Recognition of a bacterial activator domain protein by a minibinder

The target is a bacterial transcriptional activator domain-containing protein from unclassified Chloroflexota, and the sequence shown may be a single domain of it. The binder is an 88-residue helical minibinder.

Target sequence: MTQANPNDLETRKLLVDGVQALLAGNRAEAQQLLLSYVDRDEMNEEAWLWLSGAVDELDDIETSLQNCLQINPNNARAQQGLEWVARQRTASV

Starting binder: AAAAAADLSDADLSRDILYETGAGEWIAEILDELAEELKEELKELIKEVKKELKKSGSGGSSLSRIYRDLQRSLRFFRNYFRRYRRRR

Structure prediction before any mutation:
């Protein structure tokens, strides 16, 4: 059984479309497309970073960044994002 | 203060909402860097699809649609960076 192939043209198009929606300000569409992408290719650390910019809740942002770090523990961008999340949680108390 | 980061109900507007919420500076800088990388990958993806279309002759209608959609996306990314050429 062939597992999900991240080089599949339709899967790669999902990433392009999701990022395009995010940069255009269509965050709901971006969430839908990027979630579909990571469901098919869980091992793309950059896609988790994109998703962290598209979701609204701090818990969802944190989870996306943690998934990025699970793939690459040295991803400085995800580390900075989790520091931002921690600051938001402290500021809201 | 906590509401400022979560006021995304008006996020239909572009980058200005991201920059105004405070989170936007960190996220926007990272997204722009990743978007440039994705644009380069998009150029390569378009080359791959064009090559497959030439091999298949007419190919399937889905390859032709993917090709046209990707070209449209590349125009979007080029326009996006033209509008934001003076990043930070």
């Amino acid at each position: 059984m062939t597992q999900a192939n991240p080089n599949d043209l339709e899967t790669r198009k999902l990433l392009v479309d999701g990022v395009q929606a995010l940069l255009a300000g269509n965050r709901a569409e971006a969430q839908q497309l990027l979630l579909s992408y990571v469901d098919r290719d869980e091992m793309n650390e950059e896609a988790w970073l994109w998703l962290s910019g598209a979701v609204d809740e701090l818990d969802d942002i944190e989870t996306s960044l943690q998934n990025c770090l699970q793939i690459n523990p040295n991803n400085a961008r995800a580390q900075q994002g989790l520091e931002w999340v921690a600051r938001q949680r402290t500021a809201s108390v | 203060a906590a509401a400022a980061a979560a006021d995304l109900s008006d996020a239909d507007l572009s980058r200005d909402i991201l920059y105004e919420t405070g989170a936007g500076e960190w996220i926007a800088e990272i997204l722009d860097e990743l978007a440039e990388e994705l644009k380069e990958e998009l150029k390569e993806l378009i080359k791959e699809v064009k090559k497959e279309l030439k091999k298949s002759g007419s190919g399937g209608s889905s390859l032709s649609r993917i090709y046209r959609d990707l070209q449209r996306s590349l125009r979007f990314f080029r326009n996006y960076f033209r509008r934001y050429r003076r990043r930070r």

The site is mostly helical. Target Leu15, Val16, Val19, Leu23, Leu49 and Trp50 form a nonpolar surface, flanked by Glu10, Arg12 and Lys13 at one end and Arg77 and Trp84 at the other. The binder covers it with its third and fourth helices and the loop before the third.

All structures and outcomes here are computed predictions, not laboratory measurements. Each mutant is made from and compared with the reference, the best design so far.

The first mutant, Ala5→Ser/Glu41→Ser, leaves the modelled interaction about the same. Binder position 5, in the first helix, has no steady target contact with either side chain. In the third helix, Ser41 removes a negative charge near target Glu46 and only grazes target Arg12, suggesting that the original repulsion costs little.

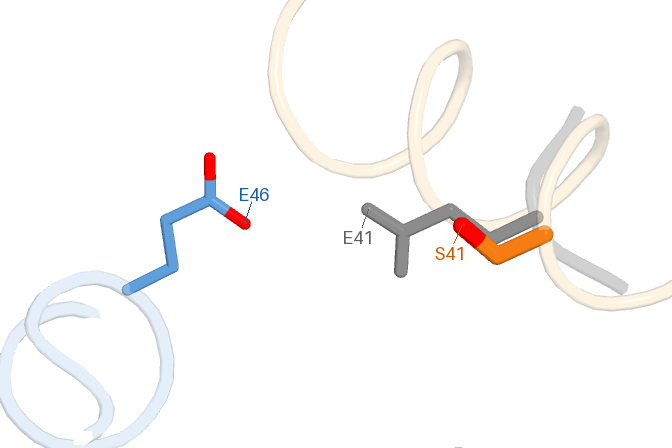
Binder Glu41→Ser near target Glu46, with the old side chain gray, the new one orange and the target residue blue. Each close-up shows one of several predicted models, with close polar atoms joined by dashes; only those that persist from model to model count as bonds in the text.

Glu33→Tyr/Ser73→Phe brings a large predicted loss. In the reference, third-helix Glu33 forms a salt bridge with target Arg77, and fourth-helix Ser73 hydrogen-bonds to target Gln20. The mutant cannot be placed reliably on the target. Lost polar pairing and added bulk are plausible causes, but neither change can be singled out.

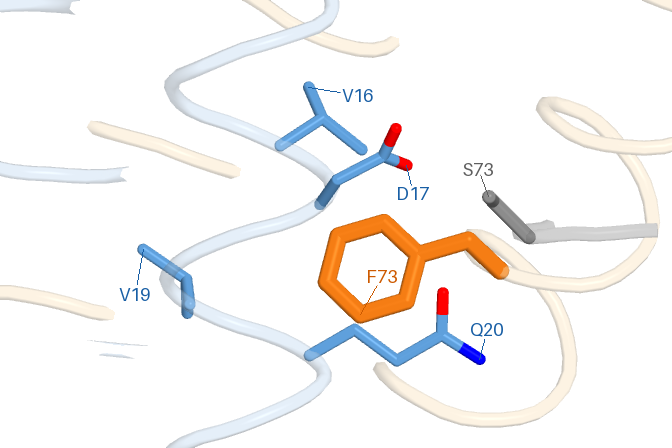
Binder Ser73→Phe with target Val16, Asp17, Val19 and Gln20.

With Asp69→Glu, in the fourth helix, predicted strength holds level. Either acid lies against target Lys13 and forms a salt bridge with it, so this flexible partner seems to accommodate an extra methylene.

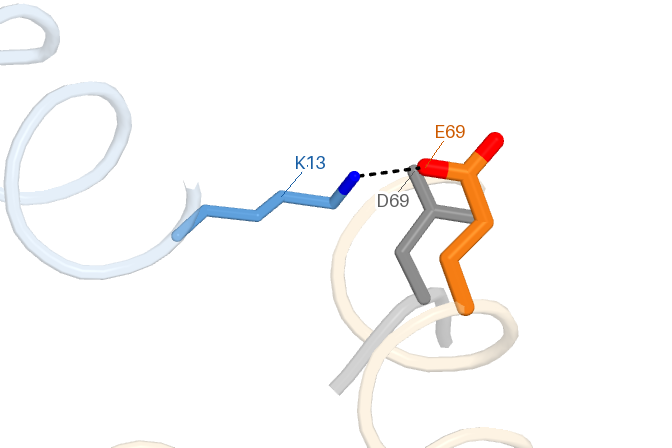
Binder Asp69→Glu beside target Lys13.

Ala2→Pro/Leu34→Ile makes little predicted difference. First-helix position 2 stays out of the interface. In the third helix, isoleucine keeps leucine's contacts with target Glu46, Leu49 and Trp50 and also reaches Arg77. The patch apparently accepts either branched hydrocarbon.

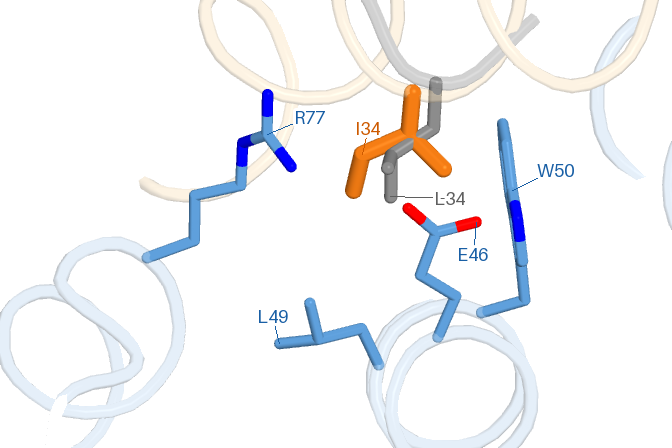
Binder Leu34→Ile with target Glu46, Leu49, Trp50 and Arg77.

Val49→Pro makes the modelled interaction weaker. Third-helix Val49 rests on target Leu9, whereas proline loses that contact and the binder shifts. Target Arg12 trades its salt bridge with binder Glu48 for one with Glu41. Proline lacks the backbone amide hydrogen that a helix uses, so distortion is a likely cause.

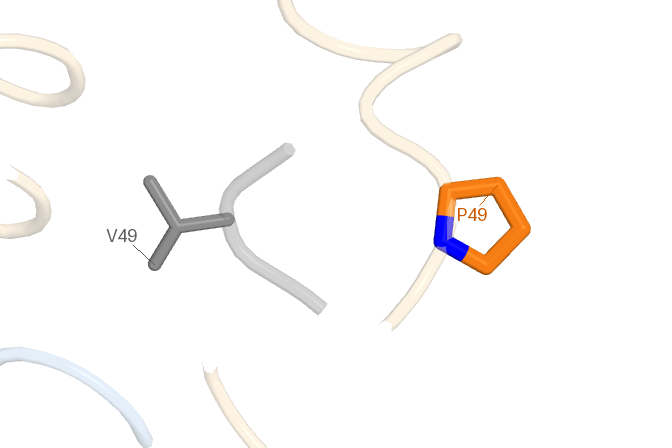
Binder Val49→Pro, with the old binder laid onto the new pose.

For Glu37→Tyr/Ile66→Asn, the result is a predicted loss. Third-helix Tyr37 lies against target Glu46, replacing a like-charge pairing. In the fourth helix, Ile66 covers target Glu10 and Lys13, while Asn66 meets Leu9 instead. Binder Ser14 gains contact with target Ala24, and binder Thr21 a hydrogen bond to target Arg27. Lost packing along the charged side chains may outweigh these additions, though the two changes are not tested separately.

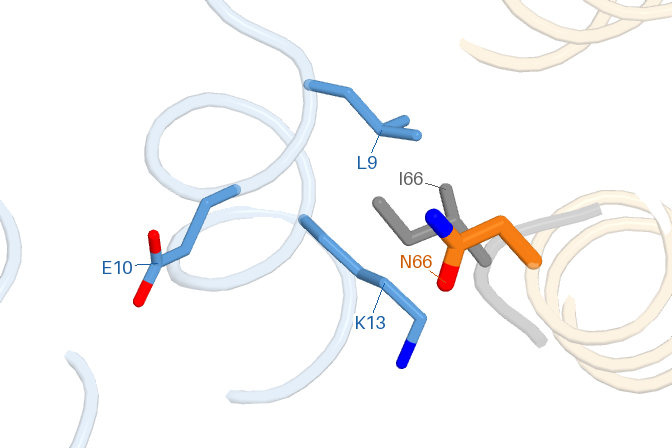
Binder Ile66→Asn with target Leu9, Glu10 and Lys13.

With Ala5→His/Leu70→Gln, the modelled interaction gets much weaker. Binder position 5 still has no steady partner, and fourth-helix position 70 loses only a glancing contact with target Lys13. The contacts do not explain so large an effect. Leucine may support the binder's own fold, but this pair of changes cannot establish that.

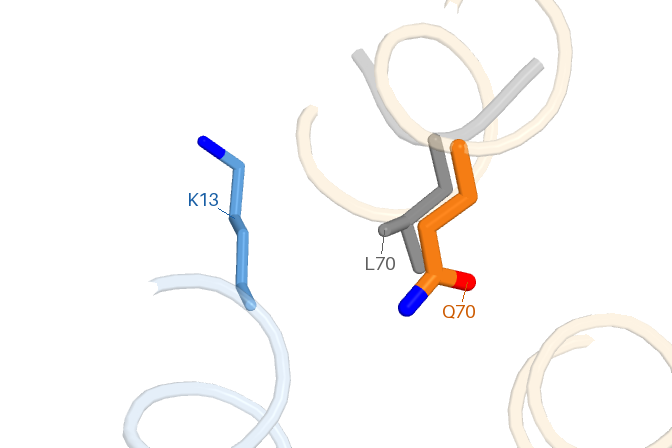
Binder Leu70→Gln near target Lys13.

Glu41→Trp is about neutral in the prediction. The ring replaces the acid near target Glu46 and spreads over target Arg12, Leu15 and Val16. Meanwhile, binder Leu70 gains contact with target Val16 as binder Leu38 loses it. Covering more surface here brings no evident benefit.

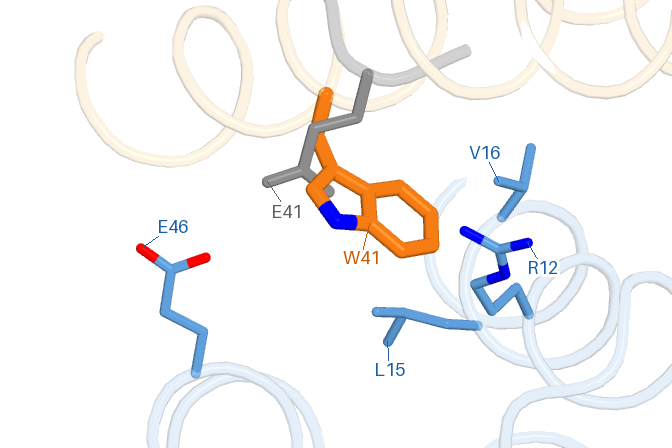
Binder Glu41→Trp with target Arg12, Leu15, Val16 and Glu46.

Asp12→Glu/Trp26→Glu yields neither a predicted gain nor a loss. Second-helix position 12 remains off the interface. In the loop, Trp26 lies on target Leu65 and Gly81, whereas Glu26 meets target Trp84 and forms a salt bridge with Arg87. The binder shifts, its Ile27 reaching target Trp84 and its Leu38 leaving target Leu15. The new contacts may offset the lost ones.

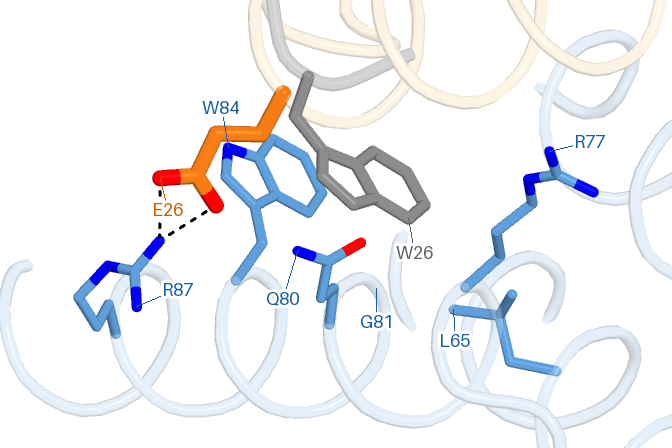
Binder Trp26→Glu with target residues including Leu65, Gly81, Trp84 and Arg87.

After Ala5→Met, the modelled interaction is essentially unchanged. Neither side chain engages the target from the first helix, and binder Leu38 loses contact with target Val16 at no apparent cost. The starting design is still the reference.

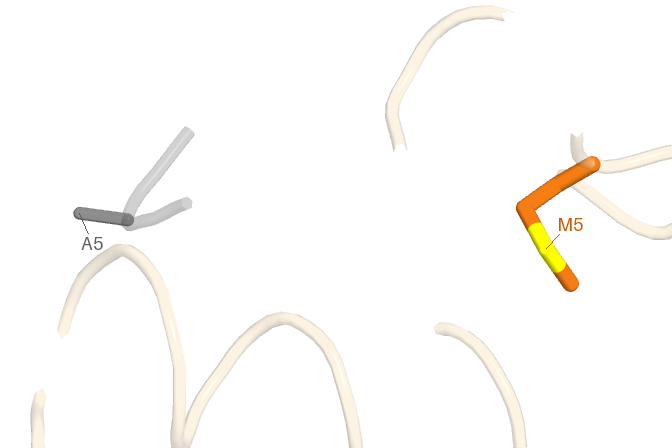
Binder Ala5→Met, with the old binder laid onto the new pose.

Ser62→Arg makes the modelled interaction stronger. Serine at this fourth-helix position has no steady partner. Arginine lies against target Pro6, hydrogen-bonds to Asn7 and forms a salt bridge with Glu10. Its length and positive charge probably let it reach and complement this edge of the site. The mutant becomes the reference, and Arg62 is carried forward.

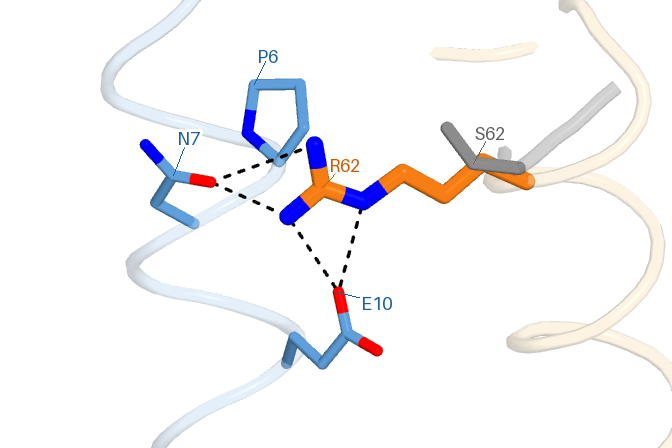
Binder Ser62→Arg with target Pro6, Asn7 and Glu10.

Ser14→Thr, in the second helix, roughly matches the new reference in predicted strength. Serine brushes target Leu23, and threonine brushes target Ala24 and Gly25. The added methyl seems too peripheral to matter.

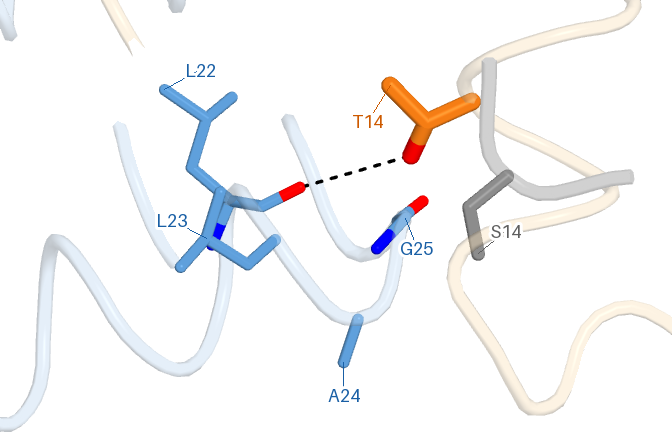
Binder Ser14→Thr with target Leu22, Leu23, Ala24 and Gly25.

Trp26→Glu, now made alone, leaves the modelled interaction about as strong. The loop again exchanges broad packing, here on target Leu49, Leu65, Arg77, Gly81 and Trp84, for contact with Trp84 and a salt bridge to Arg87. As the pose shifts, binder Leu34 meets target Glu46, binder Leu45 leaves target Leu9, and binder Arg62 loses target Pro6 and Asn7. The two arrangements appear comparable, and the reference keeps tryptophan.

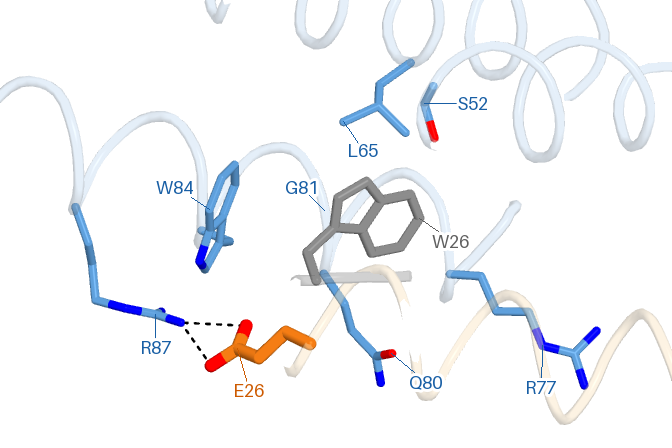
Binder Trp26→Glu with target residues including Leu65, Arg77, Trp84 and Arg87.

Glu41→Gln/Phe77→Tyr produces no clear predicted difference. Binder Gln41 turns the repulsion with target Glu46 into a hydrogen bond. Fourth-helix Tyr77 keeps the ring's contacts with target Val19, Gln20 and Leu23 and adds hydrogen bonding to the backbone of Val16 and Gln20, while binder Leu38 leaves target Val16. The new bonds may merely repay the cost of taking polar groups out of water.

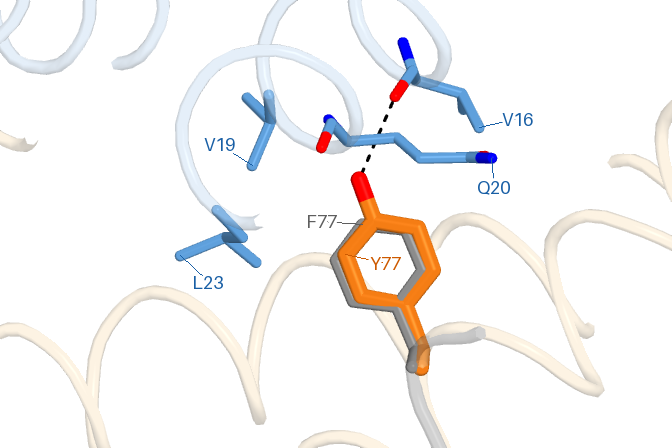
Binder Phe77→Tyr with target Val16, Val19, Gln20 and Leu23.

Leu8→Asn/Tyr80→Phe gives a predicted gain. Loop position 8 has no steady target contact before or after, and either ring at fourth-helix position 80 rests on target Leu23. The differences lie elsewhere: binder Thr21 now meets target Leu23, and the backbone of binder Gly22 hydrogen-bonds to target Arg27 and the backbone of target Leu22. Binder Glu37 no longer sits close to target Glu46, while binder Leu38 and Leu45 lose target Val16 and Leu9, respectively. A better-seated loop may explain the gain, but neither change can be credited alone. Both enter the reference.

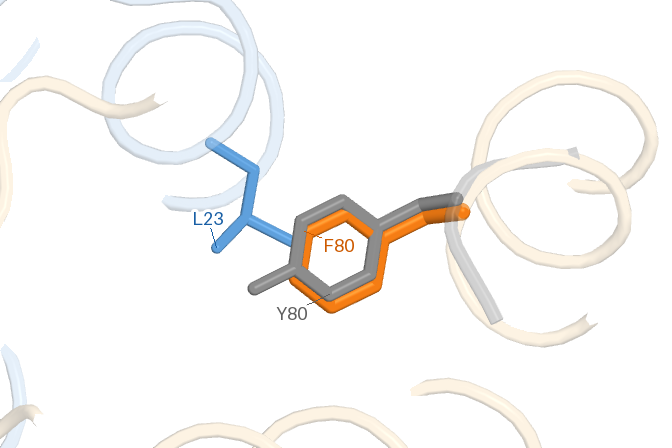
Binder Tyr80→Phe beside target Leu23.

With Lys51→Glu, the modelled interaction stays much the same. Neither residue at this third-helix position holds a target contact, which may be why reversing the charge is tolerated, even though binder Arg62 slips off target Pro6.

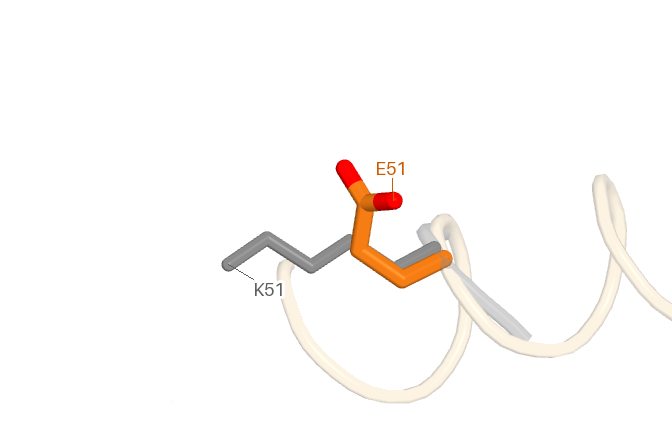
Close-up of binder Lys51→Glu.

The best design overall carries Leu8→Asn/Ser62→Arg/Tyr80→Phe. Its modelled interaction is stronger than that of the starting binder, and its interface is predicted with confidence.

Final binder: AAAAAADNSDADLSRDILYETGAGEWIAEILDELAEELKEELKELIKEVKKELKKSGSGGSRLSRIYRDLQRSLRFFRNFFRRYRRRR

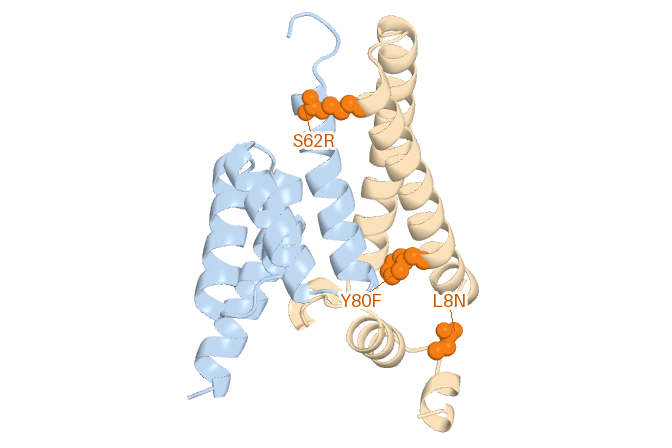
The final complex, with the target pale blue, the binder pale orange and side chains that differ from the start as orange spheres.

Against this target, the predictions favor a nonpolar center with complementary charges around it. Binder Leu31, Leu34, Leu38 and Leu42 cover the surface running from target Trp50 to Val16, and binder Phe76, Phe77 and Phe80 gather around target Leu23. Binder acids at 33 and 37 pair with target Arg77, at 48 with Arg12, and at 69 with Lys13. A long, positive side chain at binder position 62, facing target Glu10, gives the one predicted gain traced to a single change. Binder Asn8 and Phe80 are favored as a pair.

The predictions leave latitude at binder position 41, and accept leucine or isoleucine at 34, either acid at 69, phenylalanine or tyrosine at 77, and tryptophan or glutamate at 26. They disfavor proline in place of binder Val49. On the less direct evidence of paired changes, they also favor keeping binder Ile66 and Leu70 nonpolar and avoiding aromatic replacements for binder Glu33 and Ser73.